The target is a lipoprotein SmpA/OmlA domain-containing protein from Hymenobacter.

Target sequence: MLGCSHSASFDQEVWLQNSGVEDTRNPRAYMVQDVIKNHLRAGMTRQQVVQKLGAPYKEAATYLLPPTMALPDSLRGPDSVSLSEEQRKQLAARSTQFFRTYGQRVKLLEYPVGWSIIDPRFLTVALTPDGRVLRSWVEEH

Starting minibinder sequence: DDEDFERFLEALRALHLRVDREADEGEEAAIRFKRDRRSHLGRIFREFENGEITPRELREKIREFDFEEYLDEVSEELRAAIERVIAYLRQ

This is the structural model for those sequences.
């Protein structure tokens, strides 16, 4: 199955015509790495991103940890649903505090770029609070 | 057969998008379902995507996830999406 990527050069017209989140064979999938590497530079404004890539599917504020930092296992909790409601609230509060302490406030723009088997994939563009590209990557939801 | 499996995957994708939408809107049952789905089903689908399990094995593993646990707390639209997946699992 394809974990491999087939890379194509960015074609803005094709990109703009294919904004549907439901498209499992979205041609953006083949050009998204070229977009990340050659068309989204750190420091670009939100307006420049939107002029190039169109309106995002989703735009939301959040906290982004440095790339070298991972959420500690103690804050991720177990994979099961065994936690009580109180335990879940306390874990969520500790996780939120961790992100506020060590994370950077960002705005994330999300662009649909196809699907793996059942998970939609998005080009995610993080903007600083003053609206400049910090970094971008592909994320599965 | 292959057509039945593809329709099953379509049902799962539709469920995924409905859950995502409702979780973004703050629906607590959808948020819980999304978390549980990721922790359980996400790993199974990566194994399938990597060729580590067959479509038969995938279906058997997905059947172990208790979709019915979520039916009482969700919107009518999410319930319908879950029930469609359950129907395919019973075939």
């Amino acid at each position: 199955m394809l974990g491999c990527s087939h890379s194509a050069s960015f074609d803005q017209e094709v990109w703009l015509q294919n904004s549907g989140v439901e498209d499992t064979r979205n041609p953006r999938a083949y050009m998204v790495q070229d977009v990340i590497k050659n068309h989204l530079r750190a420091g670009m404004t939100r307006q420049q991103v939107v002029q190039k890539l169109g309106a995002p599917y989703k735009e939301a504020a959040t906290y982004l940890l440095p790339p070298t930092m991972a959420l500690p296992d103690s804050l991720r909790g177990p994979d099961s649903v065994s936690l009580s409601e109180e335990q879940r609230k306390q874990l969520a509060a500790r996780s939120t505090q961790f992100f506020r302490t060590y994370g950077q406030r960002v705005k994330l723009l999300e662009y649909p770029v196809g699907w793996s088997i059942i998970d939609p994939r998005f080009l995610t563009v993080a903007l600083t609070p003053d609206g400049r590209v910090l970094r971008s990557w592909v994320e599965e939801h | 057969d292959d057509e039945d499996f593809e329709r099953f995957l379509e049902a799962l994708r539709a469920l995924h998008l409905r859950v995502d939408r409702e979780a973004d809107e703050g629906e607590e049952a959808a948020i819980r379902f999304k978390r549980d789905r990721r922790s359980h089903l996400g790993r199974i689908f990566r194994e399938f995507e990597n060729g580590e399990i067959t479509p038969r094995e995938l279906r058997e593993k997905i059947r172990e996830f208790d979709f019915e646990e979520y039916l009482d707390e969700v919107s009518e639209e999410l319930r319908a999406a879950i029930e469609r997946v359950i129907a395919y699992l019973r075939q």

Every structure and binding outcome here comes from prediction, and nothing has been measured.

## Candidate 1

Would ordering E to R at position 83 give me a better predicted binder than the starting one?

Result: No, an equivalent one. This position in the binder's fifth helix makes no lasting target contact with either side chain, so the reversed charge has no apparent partner. The starting design remains the parent sequence, the best so far and the basis for the next candidate.

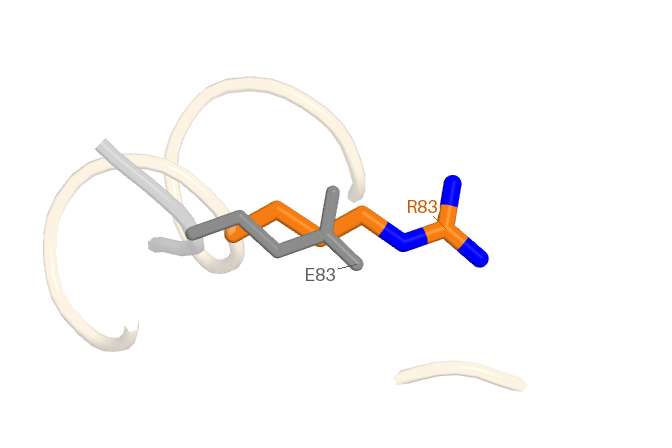
E to R at position 83, with the old side chain gray and the new one orange; target residues, blue in these close-ups, are too distant to appear. The close-ups each come from a single predicted structure, whose polar contacts are dashed; the text goes by what most predictions agree on, which may be fewer bonds.

## Candidate 2

Is the variant with N to D at position 50 predicted to bind the target worse?

Result: No, about equally. Neither residue at this site in the binder's second helix steadily engages the target, which may be why the added negative charge is tolerated. The parent sequence stays.

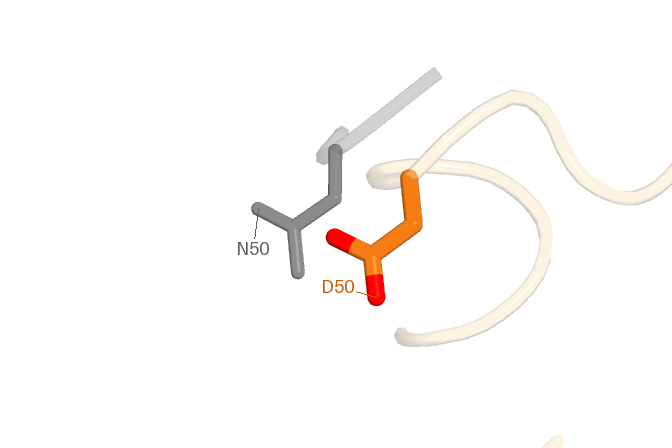
N to D at position 50, with no target residue near enough to show.

## Candidate 3

Does L to W at position 17, with R to N at position 38, affect predicted binding?

Result: It seems to: binding weakens sharply, and the model finds no reliable pose. In the parent sequence, L17 on the first helix nestles against target V21, E22 and W115, while R38 on the second hydrogen-bonds to the backbone of target H141. Tryptophan may be too bulky and asparagine too short, but their effects cannot be separated. Neither is kept.

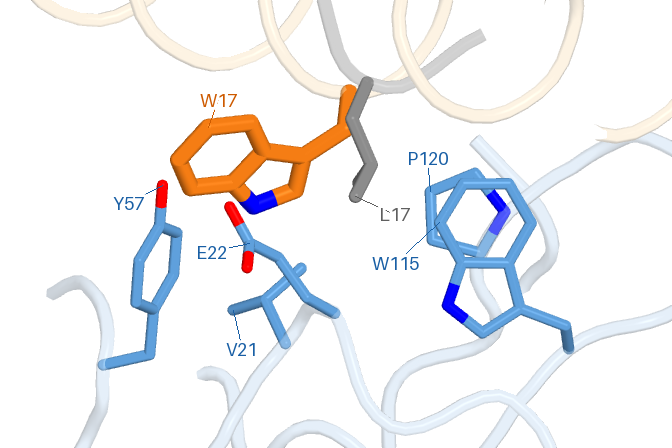
L to W at position 17, beside target V21, E22, Y57, W115 and P120.

## Candidate 4

How does L to A at position 9, with L to E at position 17, stack up against the parent sequence on predicted binding?

Result: Far behind it, with no dependable placement on the target. Binder L9 originally rests against target I117, and alanine offers less surface for that contact. Glutamate at 17 would bring a charge to the greasy V21 and W115 of the target, close to its acidic E22. Either could be costly, and both are dropped.

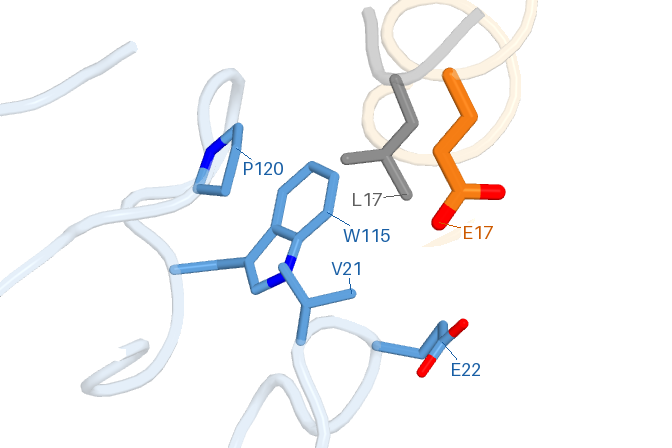
L to E at position 17, beside target V21, E22, W115 and P120.

## Candidate 5

Would ordering R to K at position 38 give me a better predicted binder?

Result: Yes, a better one. Lysine preserves the hydrogen bond to the backbone of target H141 and adds a salt bridge with target D119. Elsewhere, binder R21 gains a hydrogen bond to target Y57. The compact charged tip of lysine may fit between these backbone and acid partners more easily than arginine's broad one. This becomes the parent sequence.

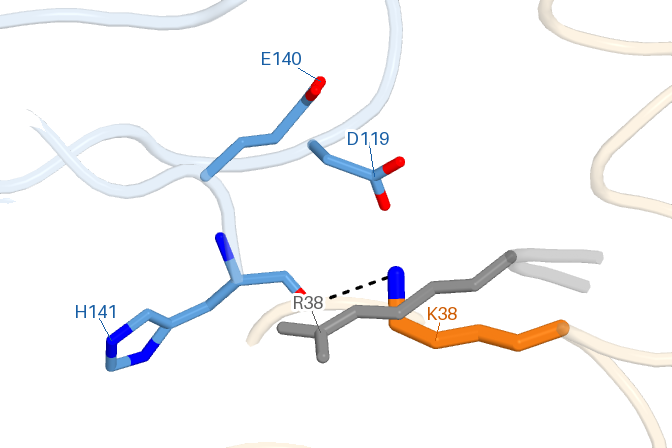
R to K at position 38, beside target D119, E140 and H141.

## Candidate 6

Is a variant with L to F at position 12, R to L at 13, R to G at 37 and H to S at 40 predicted to bind worse?

Result: Yes, much worse, and its pose is uncertain. In the parent sequence, R13 lies against target T24, W115 and I118 and hydrogen-bonds to the backbone of I117, a bond leucine's side chain cannot make. Binder L12 also meets target I118, R37 pairs with target D119, and H40 has no regular partner. With so much disturbed, no single cause stands out. All are discarded.

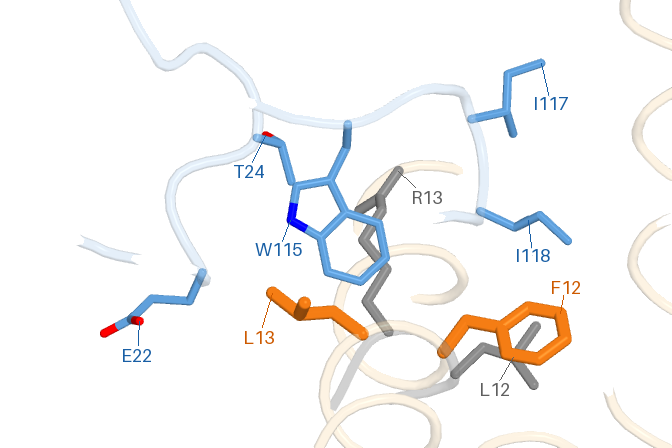
R to L at position 13 and L to F at position 12, beside target E22, T24, W115, I117 and I118.

## Candidate 7

Does E to R at position 77 affect predicted binding?

Result: It doesn't appear to. Like position 83, this site on the binder's fifth helix has no persistent target contact before or after the substitution. The parent sequence is unchanged.

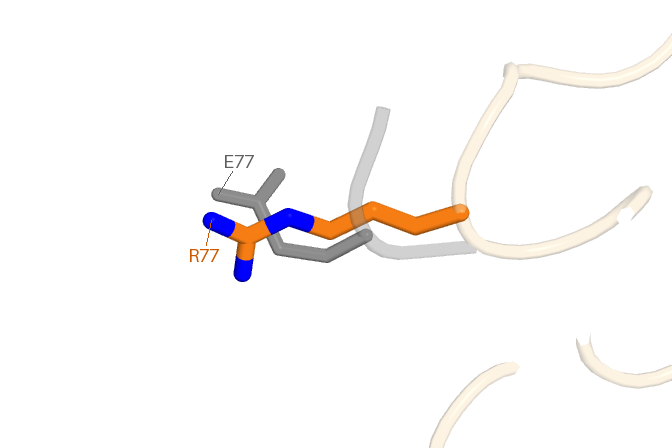
E to R at position 77, with no target residue within drawing range.

## Candidate 8

How does E to G at position 49 compare with the parent sequence on predicted binding?

Result: Roughly level. E49, on the binder's second helix, hydrogen-bonds to target S116 and leans on I117, whereas glycine only grazes I117. Those glutamate contacts therefore seem dispensable, but the substitution is not adopted here.

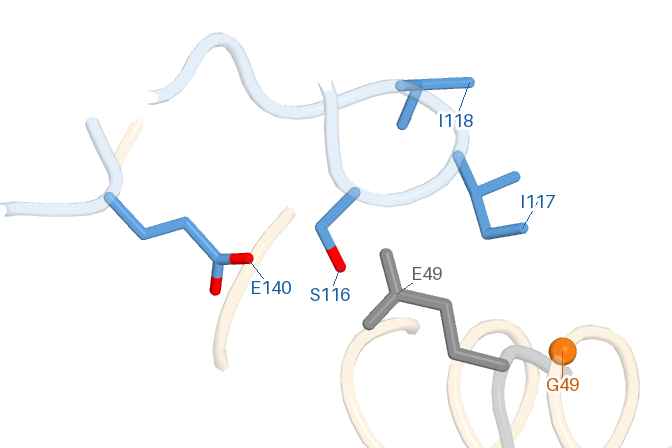
E to G at position 49, beside target S116, I117, I118 and E140.

## Candidate 9

Would ordering L to E at position 17, with D to S at position 20, give me a better predicted binder?

Result: No, a far worse one, lacking a trustworthy pose. In the parent sequence, L17 touches target V21, E22, W115 and P120, while D20 sits against target H141 and hydrogen-bonds to it. The echo of candidate 4 suggests that this largely nonpolar patch disfavors glutamate, though serine may contribute too. The parent sequence stands.

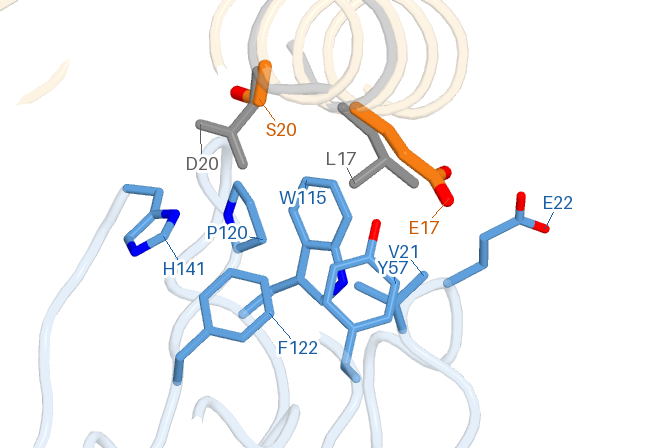
L to E at position 17 and D to S at position 20, overlaid on the parent sequence's pose beside target V21, E22, Y57, W115, P120, F122 and H141.

## Candidate 10

Is the variant with D to W at position 20 predicted to bind worse?

Result: Yes, worse. Tryptophan trades aspartate's contacts with target H141 for packing against target V21, Y57, P120 and F122. Binder D24 gains a hydrogen bond to target Y57, and binder K34 one to the backbone of target H141. However, R13 loses its hold on target T24 and W115, and L17 leaves target V21. The large ring seems to make room at the expense of its neighbors on the first helix, and it is not kept.

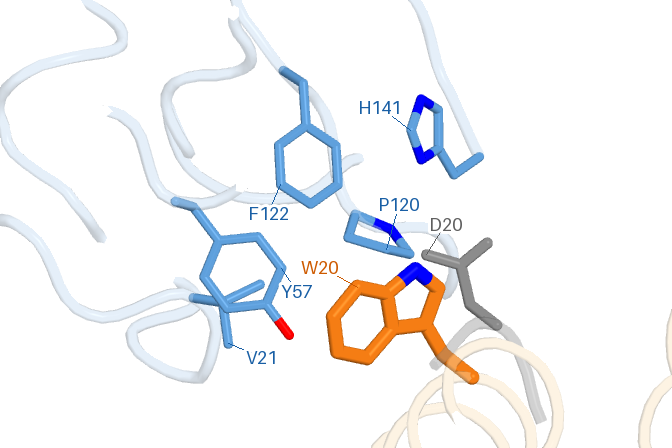
D to W at position 20, beside target V21, Y57, P120, F122 and H141.

## Candidate 11

Does R to W at position 13, with N to W at position 50, affect predicted binding?

Result: It seems to: binding weakens greatly, and no convincing complex emerges. Binder N50 has no steady partner to lose, so suspicion falls mainly on position 13. A rigid ring probably cannot copy the way arginine stretches along target T24, W115 and I118 and bonds to the I117 backbone. Both substitutions are set aside.

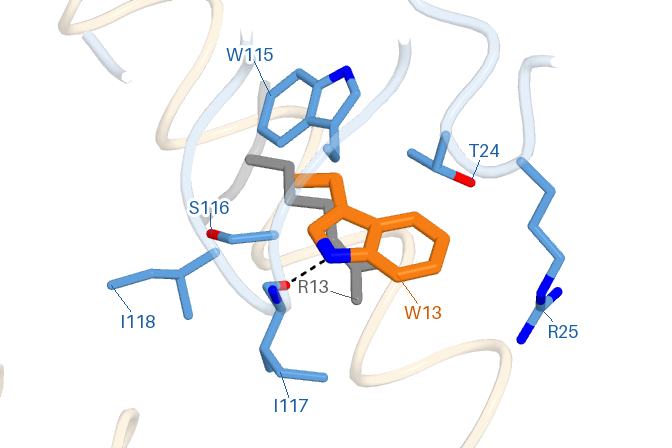
R to W at position 13, beside target T24, R25, W115, S116, I117 and I118.

## Candidate 12

How does R to I at position 13 stack up against the parent sequence on predicted binding?

Result: Far behind it, with the binder's placement unresolved. This substitution comes alone, so it shows that position 13 is sensitive in its own right. Isoleucine is greasy but short, and its side chain cannot donate a hydrogen bond to the backbone of target I117. Nonpolar surface alone is apparently insufficient, and R13 stays.

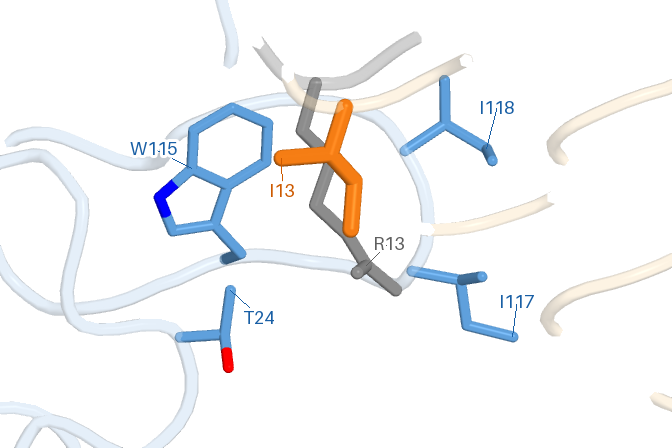
R to I at position 13, beside target T24, W115, I117 and I118.

## Candidate 13

Would ordering R to N at position 13, D to P at 20, R to L at 21 and R to Q at 35 give me a better predicted binder?

Result: No, a much worse one, with no credible pose. Asparagine lacks the reach of R13, and proline replaces a partner of target H141 while possibly kinking the first helix. Leucine cannot maintain binder R21's salt bridge with target E22 or its hydrogen bond to Y57. Glutamine removes a positive charge near target R88, but any benefit is hidden. None is carried forward.

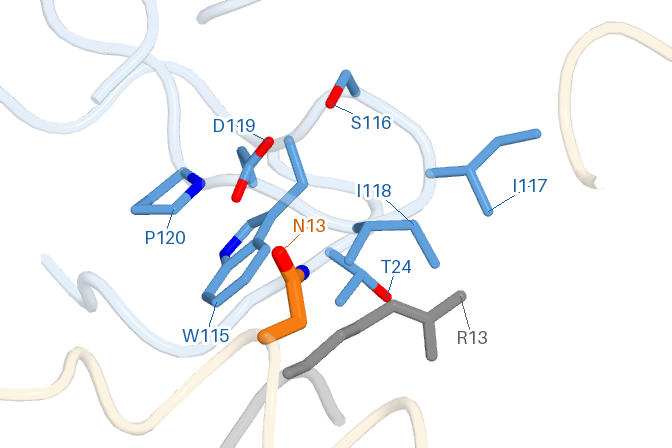
R to N at position 13, overlaid on the parent sequence's pose beside target T24, W115, S116, I117, I118, D119 and P120.

## Candidate 14

Is a variant with R to K at position 13, D to E at 20, R to A at 21 and R to Q at 32 predicted to bind worse?

Result: Yes, far worse, and the binder shifts. K13 retains only arginine's contact with target W115, hinting that positive charge is not enough there. E20 still bonds to target H141 but approaches the like-charged target E110, and A21 loses target E22 and Y57. Like charges no longer crowd target R88, since Q32 is neutral and binder R35 loses that contact, but K38 also loses its salt bridge with target D119. The blame cannot be apportioned, and the parent sequence remains.

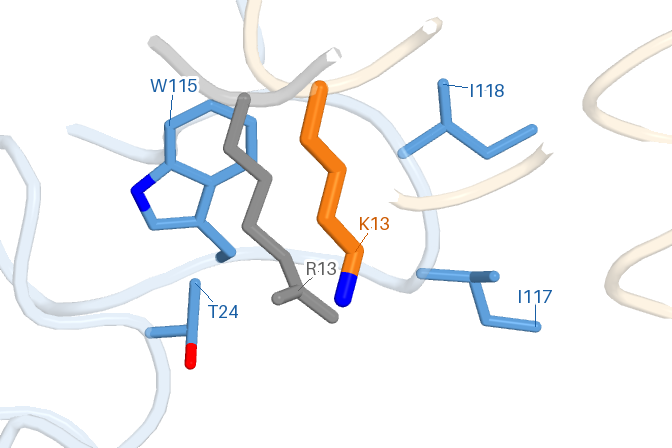
R to K at position 13, beside target T24, W115, I117 and I118.

## Candidate 15

Does D to L at position 20, with S to E at position 39, affect predicted binding?

Result: It seems to: binding improves. L20 gives up aspartate's hydrogen bond to target H141 but sits against both H141 and P120, perhaps fitting where tryptophan is too large. E39 forms a salt bridge with target R88, where serine had no steady partner.

Binder H16 also settles against target D119, R35 pairs with target E85, and R37 meets target I118, although binder R21 loses its bond to target Y57. Either substitution could drive the gain, and both enter the parent sequence.

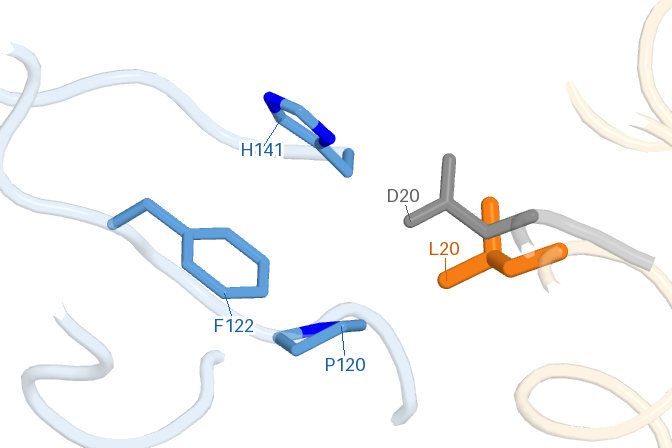
D to L at position 20, beside target P120, F122 and H141.

## Candidate 16

How does a variant with L to V at position 9, R to F at 13, K to E at 38 and E to R at 49 compare with the parent sequence on predicted binding?

Result: Far behind it. V9, like leucine, merely brushes target I117 and I118. F13 keeps target T24 and W115 but loses I118 and the bond to the I117 backbone. E38 abandons target D119 and H141, and binder R35 loses target E85 and R88.

R49 does pair with target D119, and binder H16 and D24 gain contacts, but these evidently fail to compensate. The losses at 13 and 38 are plausible causes, and nothing is kept.

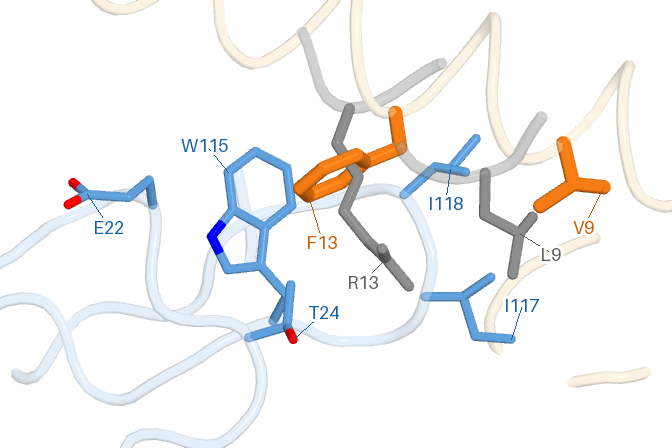
R to F at position 13 and L to V at position 9, beside target E22, T24, W115, I117 and I118.

## Candidate 17

Would ordering E to N at position 27, E to G at 49, N to D at 50 and E to G at 64 give me a better predicted binder?

Result: Yes, a better one. Glycine at 49 removes a negative charge near target E140 while reducing contact with I117 to a light touch. Binder positions 27 (in a loop), 50 and 64 (in the third helix) have no steady target contacts before or after. The substitutions at 49 and 50 each made little difference alone in earlier designs, and the contacts do not explain this gain. All four are kept.

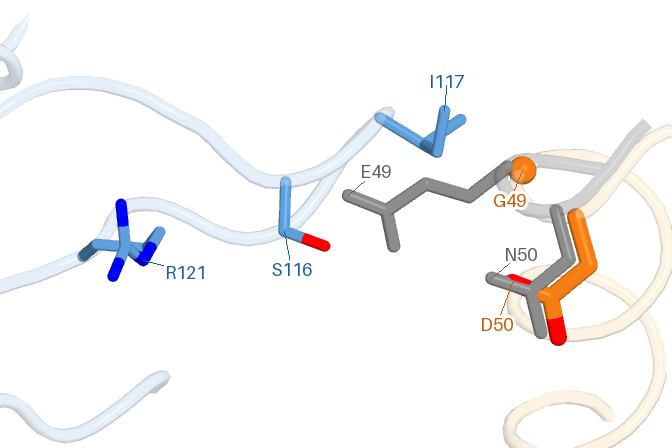
E to G at position 49 and N to D at position 50, beside target S116, I117 and R121.

## The resulting design

Candidate 17 is the best overall, combining its substitutions with those of candidates 5 and 15. It is predicted to bind far better than the starting design, with a confidently modelled interface.

Final sequence: DDEDFERFLEALRALHLRVLREADEGNEAAIRFKRDRKEHLGRIFREFGDGEITPRELREKIRGFDFEEYLDEVSEELRAAIERVIAYLRQ

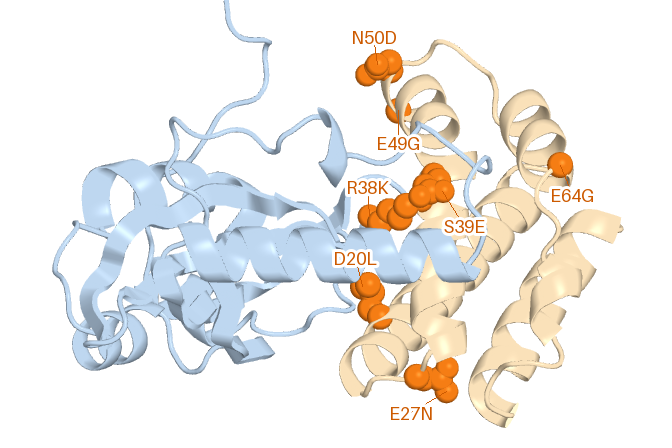
The whole final complex, with the target pale blue, the binder pale orange and side chains that differ from the start as orange spheres.

## What does this target want from a binder?

The predictions favor an interface carried by the binder's first two helices. Arginine at 13 has the strongest support, apparently because it combines long-chain packing against target T24, W115 and I118 with a hydrogen bond to the I117 backbone. Every candidate that replaces it fares far worse.

Medium-sized nonpolar side chains appear to suit position 17, against target V21 and W115, and position 20, against target P120 and H141. Leucine fills both, though its contribution is never isolated. Binder L12, F45 and F48 cover target I117 and I118, while H16 bonds to target D119 and the H141 backbone.

Around this core, the predictions favor complementary charges, most clearly lysine at 38 facing target D119. In the final model, binder R37 also pairs with target D119, E39 with target R88, R35 with target E85 and D24 with target K58.

They argue against replacing R13 or placing tryptophan at 20 and, less directly, against glutamate or tryptophan at 17 and against losing the positive charge at 38. The single substitutions tried at 49, 50, 77 and 83 make little predicted difference.